# Designing a minibinder against non-histone chromosomal protein 6

A tyrosine on one helix of fungal non-histone chromosomal protein 6, with a methionine beside it, offers an oily foothold on a surface rich in lysine and arginine. This tutorial follows a 73-residue minibinder as substitutions are tried against that site. All structures are computed, and every verdict on binding comes from a prediction of the interface, not a measurement.

Target: MPKEESAPRARRTRAPTKGRKKDPNAPKRPMTAYMYYANEKREPTKTEFPDLGFGDVHKKIGERWKALSADDKKPYEEKAAADKKRYEDAKAAYKAEA

Starting binder: SPYPEDEYRPYDADVEVEDEDGDIIVFDPDNVRISKDGIVIVDDDGNPALLIDPENDYVAPGFRILRITPADQ

Predicted structure:
Amino acid sequence: MPKEESAPRARRTRAPTKGRKKDPNAPKRPMTAYMYYANEKREPTKTEFPDLGFGDVHKKIGERWKALSADDKKPYEEKAAADKKRYEDAKAAYKAEA
Amino acid sequence: SPYPEDEYRPYDADVEVEDEDGDIIVFDPDNVRISKDGIVIVDDDGNPALLIDPENDYVAPGFRILRITPADQ
């Protein structure tokens, strides 16, 4: 019997819809500067405000992002620019092999 | 699921936003979740990064919601 099911078969047996099938070779989606910031600040903010629920933590992070100076945002913008370049190069290579 | 089921779960929809630079970003269902607090965008590692709550006119700073399209509509 050659059939071997992966452990998450029940989750993976959902029929793929056309246009929703993820090509595992497709490049990963780029992250924006704010997304880098939110990933970095999520756990410290949860620790600082332990009574806030999930949504309010993200709203607090958003408030603090808006209060940052341009200089304070720059490291996150640099990460986003580098990731955008990574994505554009990978996307061009992916399309060239199609 | 690598996500707490009581916080957010997969949501089969495309979410189209405009960022501060005017770039249009489309998040497909692999990056879209739904929670009691609204739509959650996750990165490719599954980390929650953006909150979008259209019912309460909230969107993560610097983003504007253009369109939300459930995939099975």

That pair is target Y34 and M35, initially covered by binder L50 and its neighbors. Binder E7, Y8, V40 and P48 gather around target F54, while binder aspartates pair with target R20, K22, R29 and K84. Each step is compared with the working design, the best so far, which at first is the starting binder.

## Step 1: A49→G, A60→V

What happens when one alanine shrinks and another grows?

Result: Predicted binding is about the same, and the working design stays. Without a side chain, binder G49 only grazes target M35, while V60 still rests on target Y34. Binder P61 loses touch with target Y34 and W65, but new hydrogen bonds to target T17 and K46 may compensate.

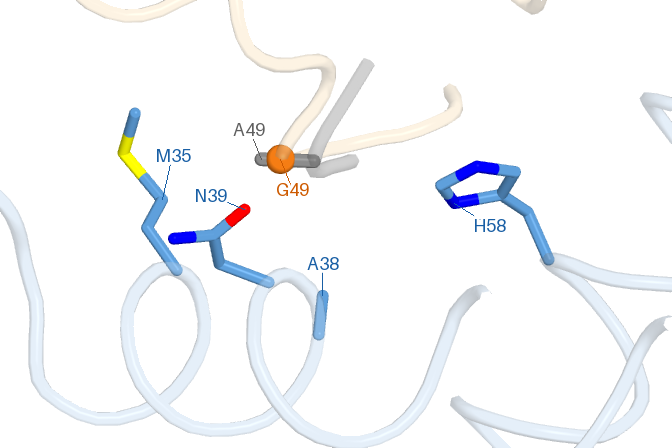
A49→G near target M35 and A38, with the old side chain gray, the new orange and target residues blue. Each close-up shows one of several predicted models, with close polar atoms joined by dashes; only those that persist from model to model count as bonds in the text.

## Step 2: P10→W, V40→L, N47→H, P61→Y

How does the binder fare with larger side chains at these positions?

Result: Predicted binding is far weaker, with no reliable placement of the binder. Previously, binder V40 lay against target F54, and P61 nestled among target Y34, G62, W65 and K66. Extra bulk may crowd either spot; P10 and N47 had little contact to lose.

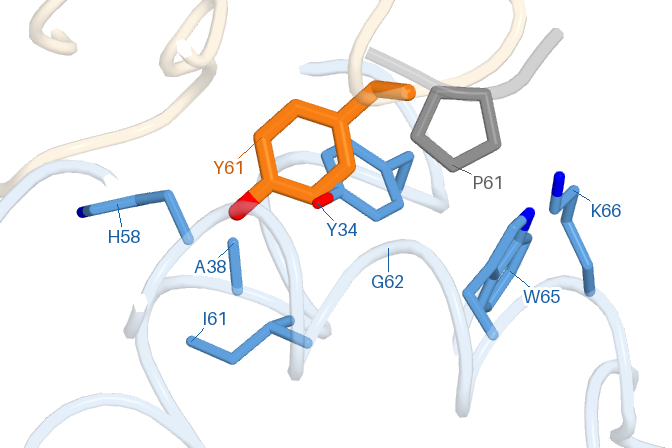
P61→Y laid onto the earlier pose, near target Y34, G62 and W65.

## Step 3: I25→W, N31→I

What follows from an aromatic in a strand and a hydrophobic residue in a loop?

Result: This is a predicted loss. Binder W25 reaches target R29 and P30, but I31 cannot make the side-chain hydrogen bond that N31 offered R29. The binder's V26 backbone bond to R29 also goes, so the new packing apparently fails to repay the polar contacts.

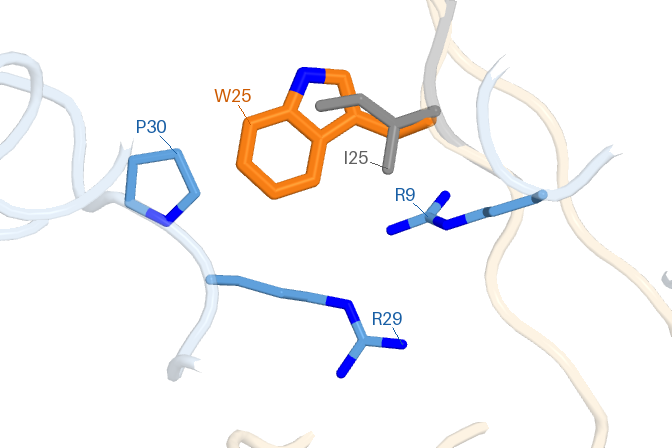
I25→W near target R29 and P30, with the old binder laid onto the new pose.

## Step 4: D28→K, L51→E, P61→A, F63→W

What do new charges do alongside resized rings?

Result: The predicted loss is large, and the binder's position becomes uncertain. Binder D28 had paired with target K22 and R29, which would probably repel lysine. L51, formerly against target G55, H58 and K59, becomes charged, and both ring changes affect the cover over target Y34. No single culprit can be identified.

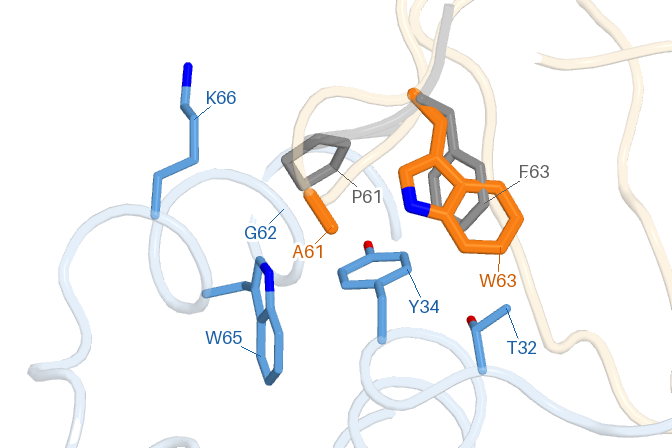
P61→A and F63→W laid onto the earlier pose, near target T32, Y34 and W65.

## Step 5: D44→Y, P61→Y

How do tyrosines fare in these loops?

Result: Predicted binding is much weaker, and the binder shifts. Its Y44 still touches target K28 but loses the hydrogen bond to the R29 backbone. Binder Y61 keeps only target W65 from proline's former surroundings, suggesting that the larger ring fits poorly.

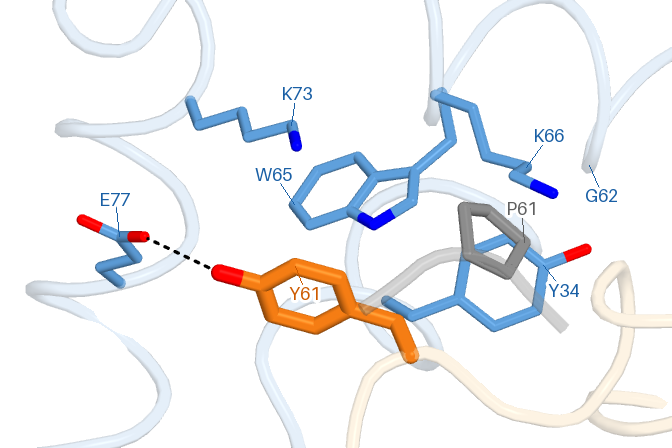
P61→Y near target Y34, G62, W65 and K66.

## Step 6: D44→E, A49→F

What comes of a longer acid and a phenyl ring?

Result: The variant is predicted to bind more weakly. Binder E44 forms a salt bridge with target R29, and F49 stays on target M35. However, binder V26 loses its backbone bond to R29, and F63 trades target Y34 for M35. The added bulk may displace these neighbors.

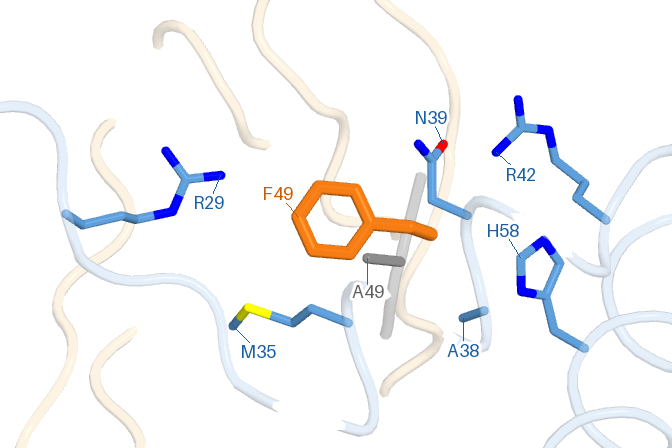
A49→F near target M35, A38 and N39.

## Step 7: D12→S, D14→L, P48→H, Y58→K

What happens when acids go and basic side chains arrive?

Result: Predicted binding falls sharply, leaving no dependable pose. Binder D12 had paired with target R20, P48 had rested on target R42 and F54, and Y58 on target K59. Making the binder less negative plausibly works against it on this basic surface.

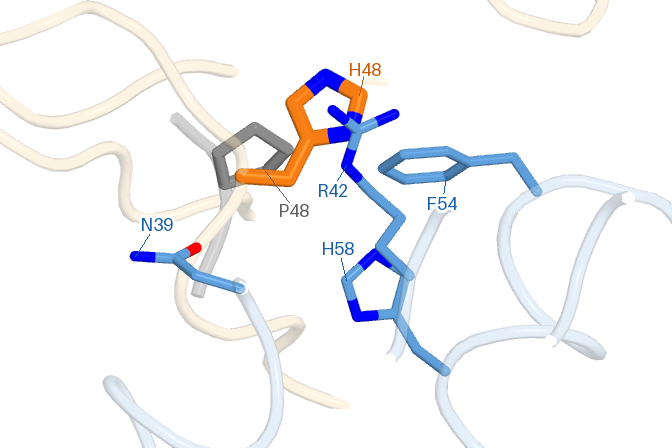
P48→H near target R42, F54 and H58.

## Step 8: E7→Q, Y8→D, D37→T, D43→N

How does reshuffling charge across the loops play out?

Result: A large predicted loss follows, and the complex cannot be modelled with confidence. Binder E7 and Y8 had flanked target F54, D37 had bonded to the target's G55 backbone, and D43 had touched target M31. Replacing an aromatic with an acid beside F54 is one plausible cost.

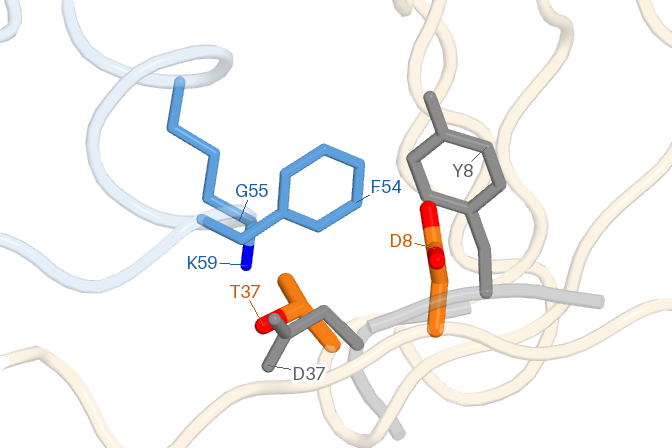
D37→T and Y8→D near target F54, G55 and K59.

## Step 9: D12→T, D30→N

What is the effect of making these aspartates neutral?

Result: Predicted binding is weaker. Binder T12 gives up the salt bridge to target R20, while N30 gains a hydrogen bond to that arginine's backbone. The neutral bond seems a poor exchange for the lost charges.

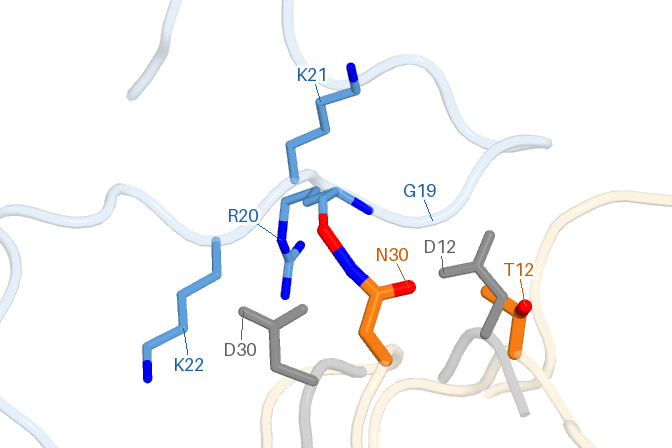
D30→N and D12→T near target R20 and K22.

## Step 10: Y8→M, P29→A, N31→T, A49→R

How does a strand arginine fare with these loop substitutions?

Result: Predicted binding is far weaker, in a shifted pose. Binder M8 leaves target F54, T31 loses the hydrogen bond to target R29, and A29 has no lasting contact. Binder R49 makes a backbone hydrogen bond to target R42 but no longer covers M35, whose greasy side chain probably prefers a nonpolar partner.

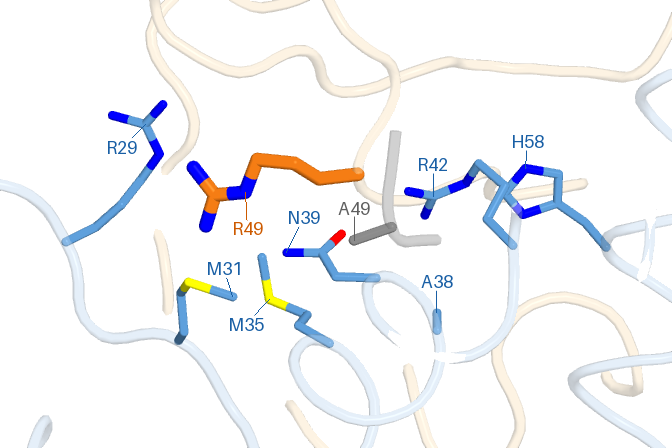
A49→R near target M35 and R42.

## Step 11: D12→Q, I41→A, L50→F, P61→D

What does this mix of size and charge changes do?

Result: The predicted loss is again large, with no trustworthy pose. Binder L50 had covered target Y34 and M35, and D61 brings charge to proline's largely nonpolar seat. Q12 cannot form a salt bridge with target R20. I41 had no steady target contact, though trimming it could affect the binder's fold.

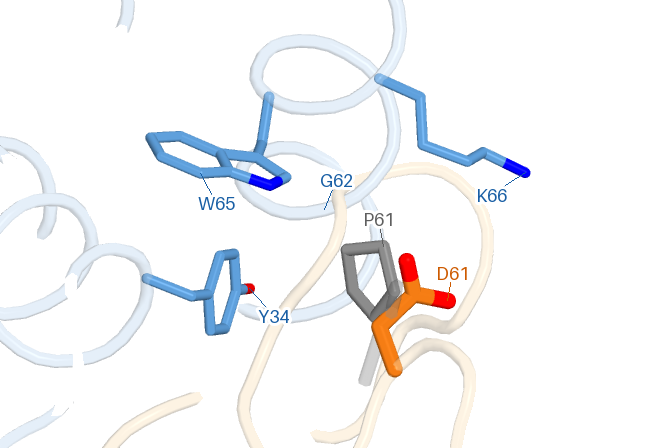
P61→D laid onto the earlier pose, near target Y34 and W65.

## Step 12: V26→T, A49→V

What do branched side chains do at these strand positions?

Result: Predicted binding is stronger, and this becomes the working design. Binder T26 keeps the backbone bond to target R29, V49 rests on target M35, and F63 now reaches M35 too. Valine suits strands and may add packing without phenylalanine's bulk, though T26 could share the credit.

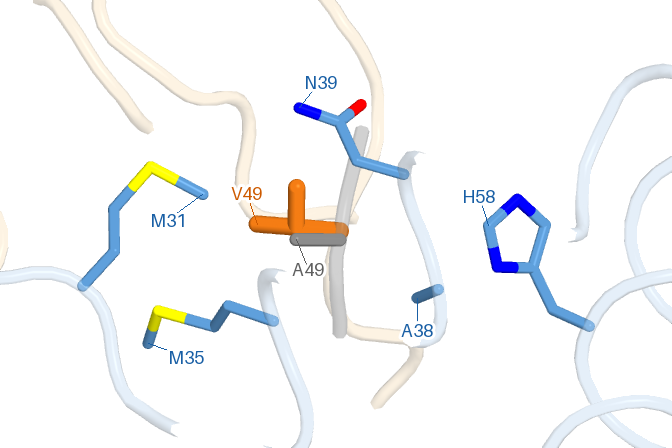
A49→V near target M31, M35 and A38.

## Step 13: E7→I, D19→S, I25→A, V49→R

What follows from fewer acids, a trimmed isoleucine and an arginine?

Result: Predicted binding drops steeply, and no clear pose emerges. Binder E7 had touched target F54 and D19 target T32, while I25 made only glancing contacts. As in step 10, arginine replaces a nonpolar partner of target M35, again amid other substitutions.

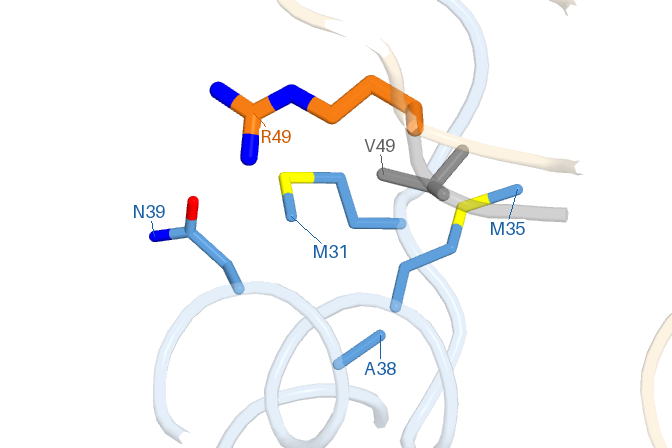
V49→R near target M31 and M35.

## Step 14: L51→E, A60→V, P61→V, F63→Y

How does the binder respond to a glutamate, valines and a tyrosine?

Result: This is a large predicted loss, with the binder's placement unresolved. Binder A60, P61 and F63 had all touched target Y34. V60 appeared without net harm in step 1, so suspicion falls more on the others, including the charge replacing L51 beside target H58 and K59.

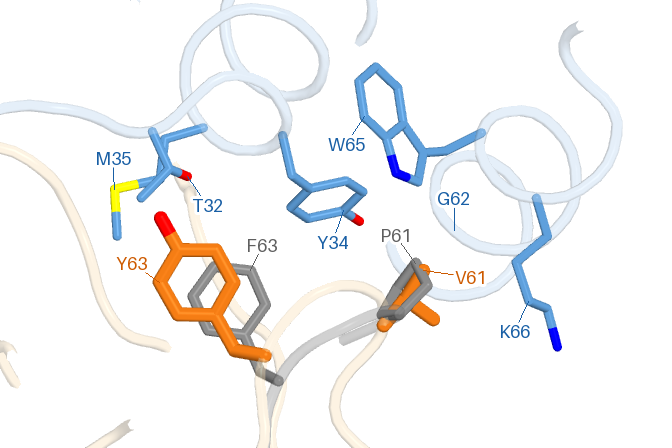
P61→V and F63→Y laid onto the earlier pose, near target Y34, M35 and W65.

## Step 15: D44→N, I52→L, D57→G, F63→H

What do an amide, a leucine, a glycine and a histidine do together?

Result: This is a predicted gain, and the working design takes all four substitutions. Binder H63 keeps a ring against target Y34 and adds a hydrogen bond to target T32, though it leaves M35. N44 trades packing on target K28 for a hydrogen bond to R29. L52 and G57 make no steady target contact.

Elsewhere, binder I25 settles on target R29, D30 pairs with K22 and N47 meets R42, while binder T26 and D28 lose their bonds to R29. The new polar contacts may explain the gain, but none is tested alone.

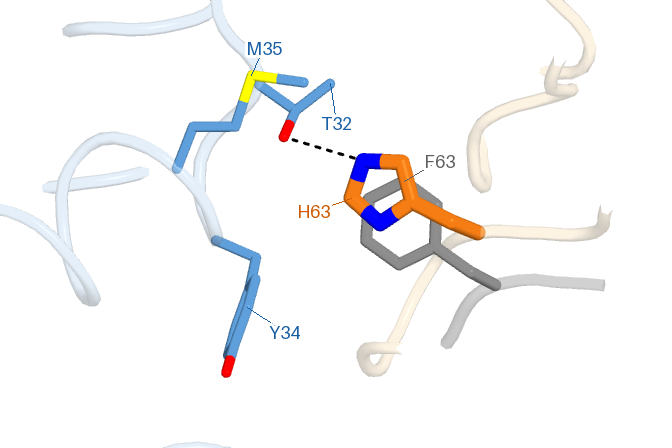
F63→H near target T32, Y34 and M35.

## Step 16: D23→N, I25→V

What do conservative substitutions within one strand do?

Result: Predicted binding is much weaker. Neutral N23 loses the binder's salt bridge to target K84, and the shorter V25 no longer reaches target R29. Binder N44 also loses its bond to R29, so small changes appear to loosen the whole area.

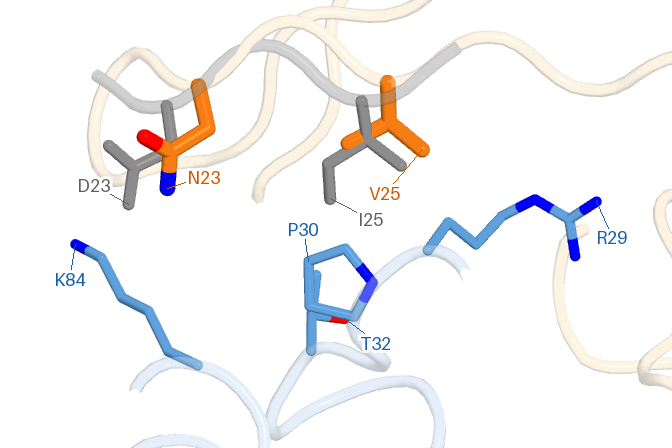
I25→V and D23→N near target R29 and K84.

## Step 17: D30→Q, N47→Q, P48→Q, H63→L

How do glutamines in the loops fare with a leucine in a strand?

Result: The predicted loss is large, and the pose moves. Binder Q47 and Q48 add hydrogen bonds to target R42 and H58, but Q30 loses the salt bridge to target K22, and L63 leaves target T32 and Y34. Binder contacts with target F54, N39 and R29 also slip, so the new bonds apparently cannot compensate.

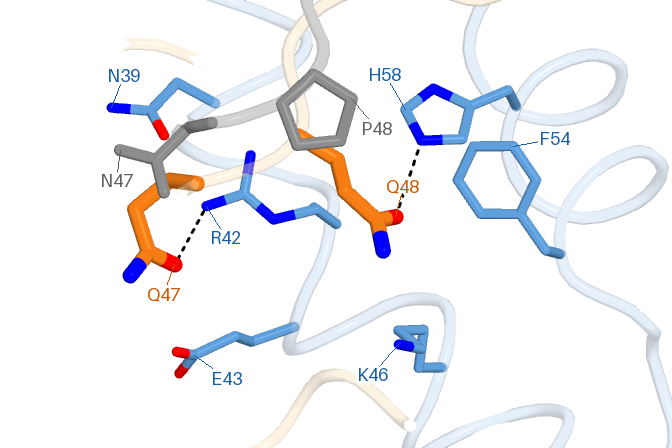
P48→Q and N47→Q near target R42, F54 and H58.

## The final design

The best design comes from step 15 and carries V26→T, D44→N, A49→V, I52→L, D57→G and F63→H. Its predicted binding is far stronger than the starting binder's, and its interface is modelled with confidence.

Final binder: SPYPEDEYRPYDADVEVEDEDGDIITFDPDNVRISKDGIVIVDNDGNPVLLLDPENGYVAPGHRILRITPADQ

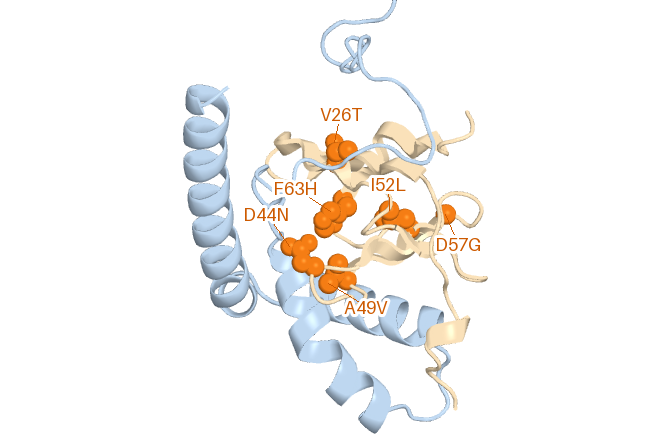
The final complex, with the target pale blue, the binder pale orange and side chains differing from the start as orange spheres.

## What this target wants

The predictions favor compact nonpolar side chains over target Y34 and M35: binder V49, L50, A60 and P61, with L51 alongside. At binder position 63, they favor histidine, which can both pack on Y34 and hydrogen-bond to target T32. Target F54 stays enclosed by binder Y3, E7, Y8, V40 and P48.

Around these patches, the favored binder offers acids to the target's bases: D14 to R20, D28 and D30 to K22, and D23 to K84. Target R29 is met by packing from binder I25 and F27 and by hydrogen bonds from N31 and N44.

The predictions argue against bulk or positive charge at binder position 49, replacing P61, charging position 51, and removing acids that form salt bridges. Because every step combines substitutions, these preferences are inferences from patterns, and real binding remains untested.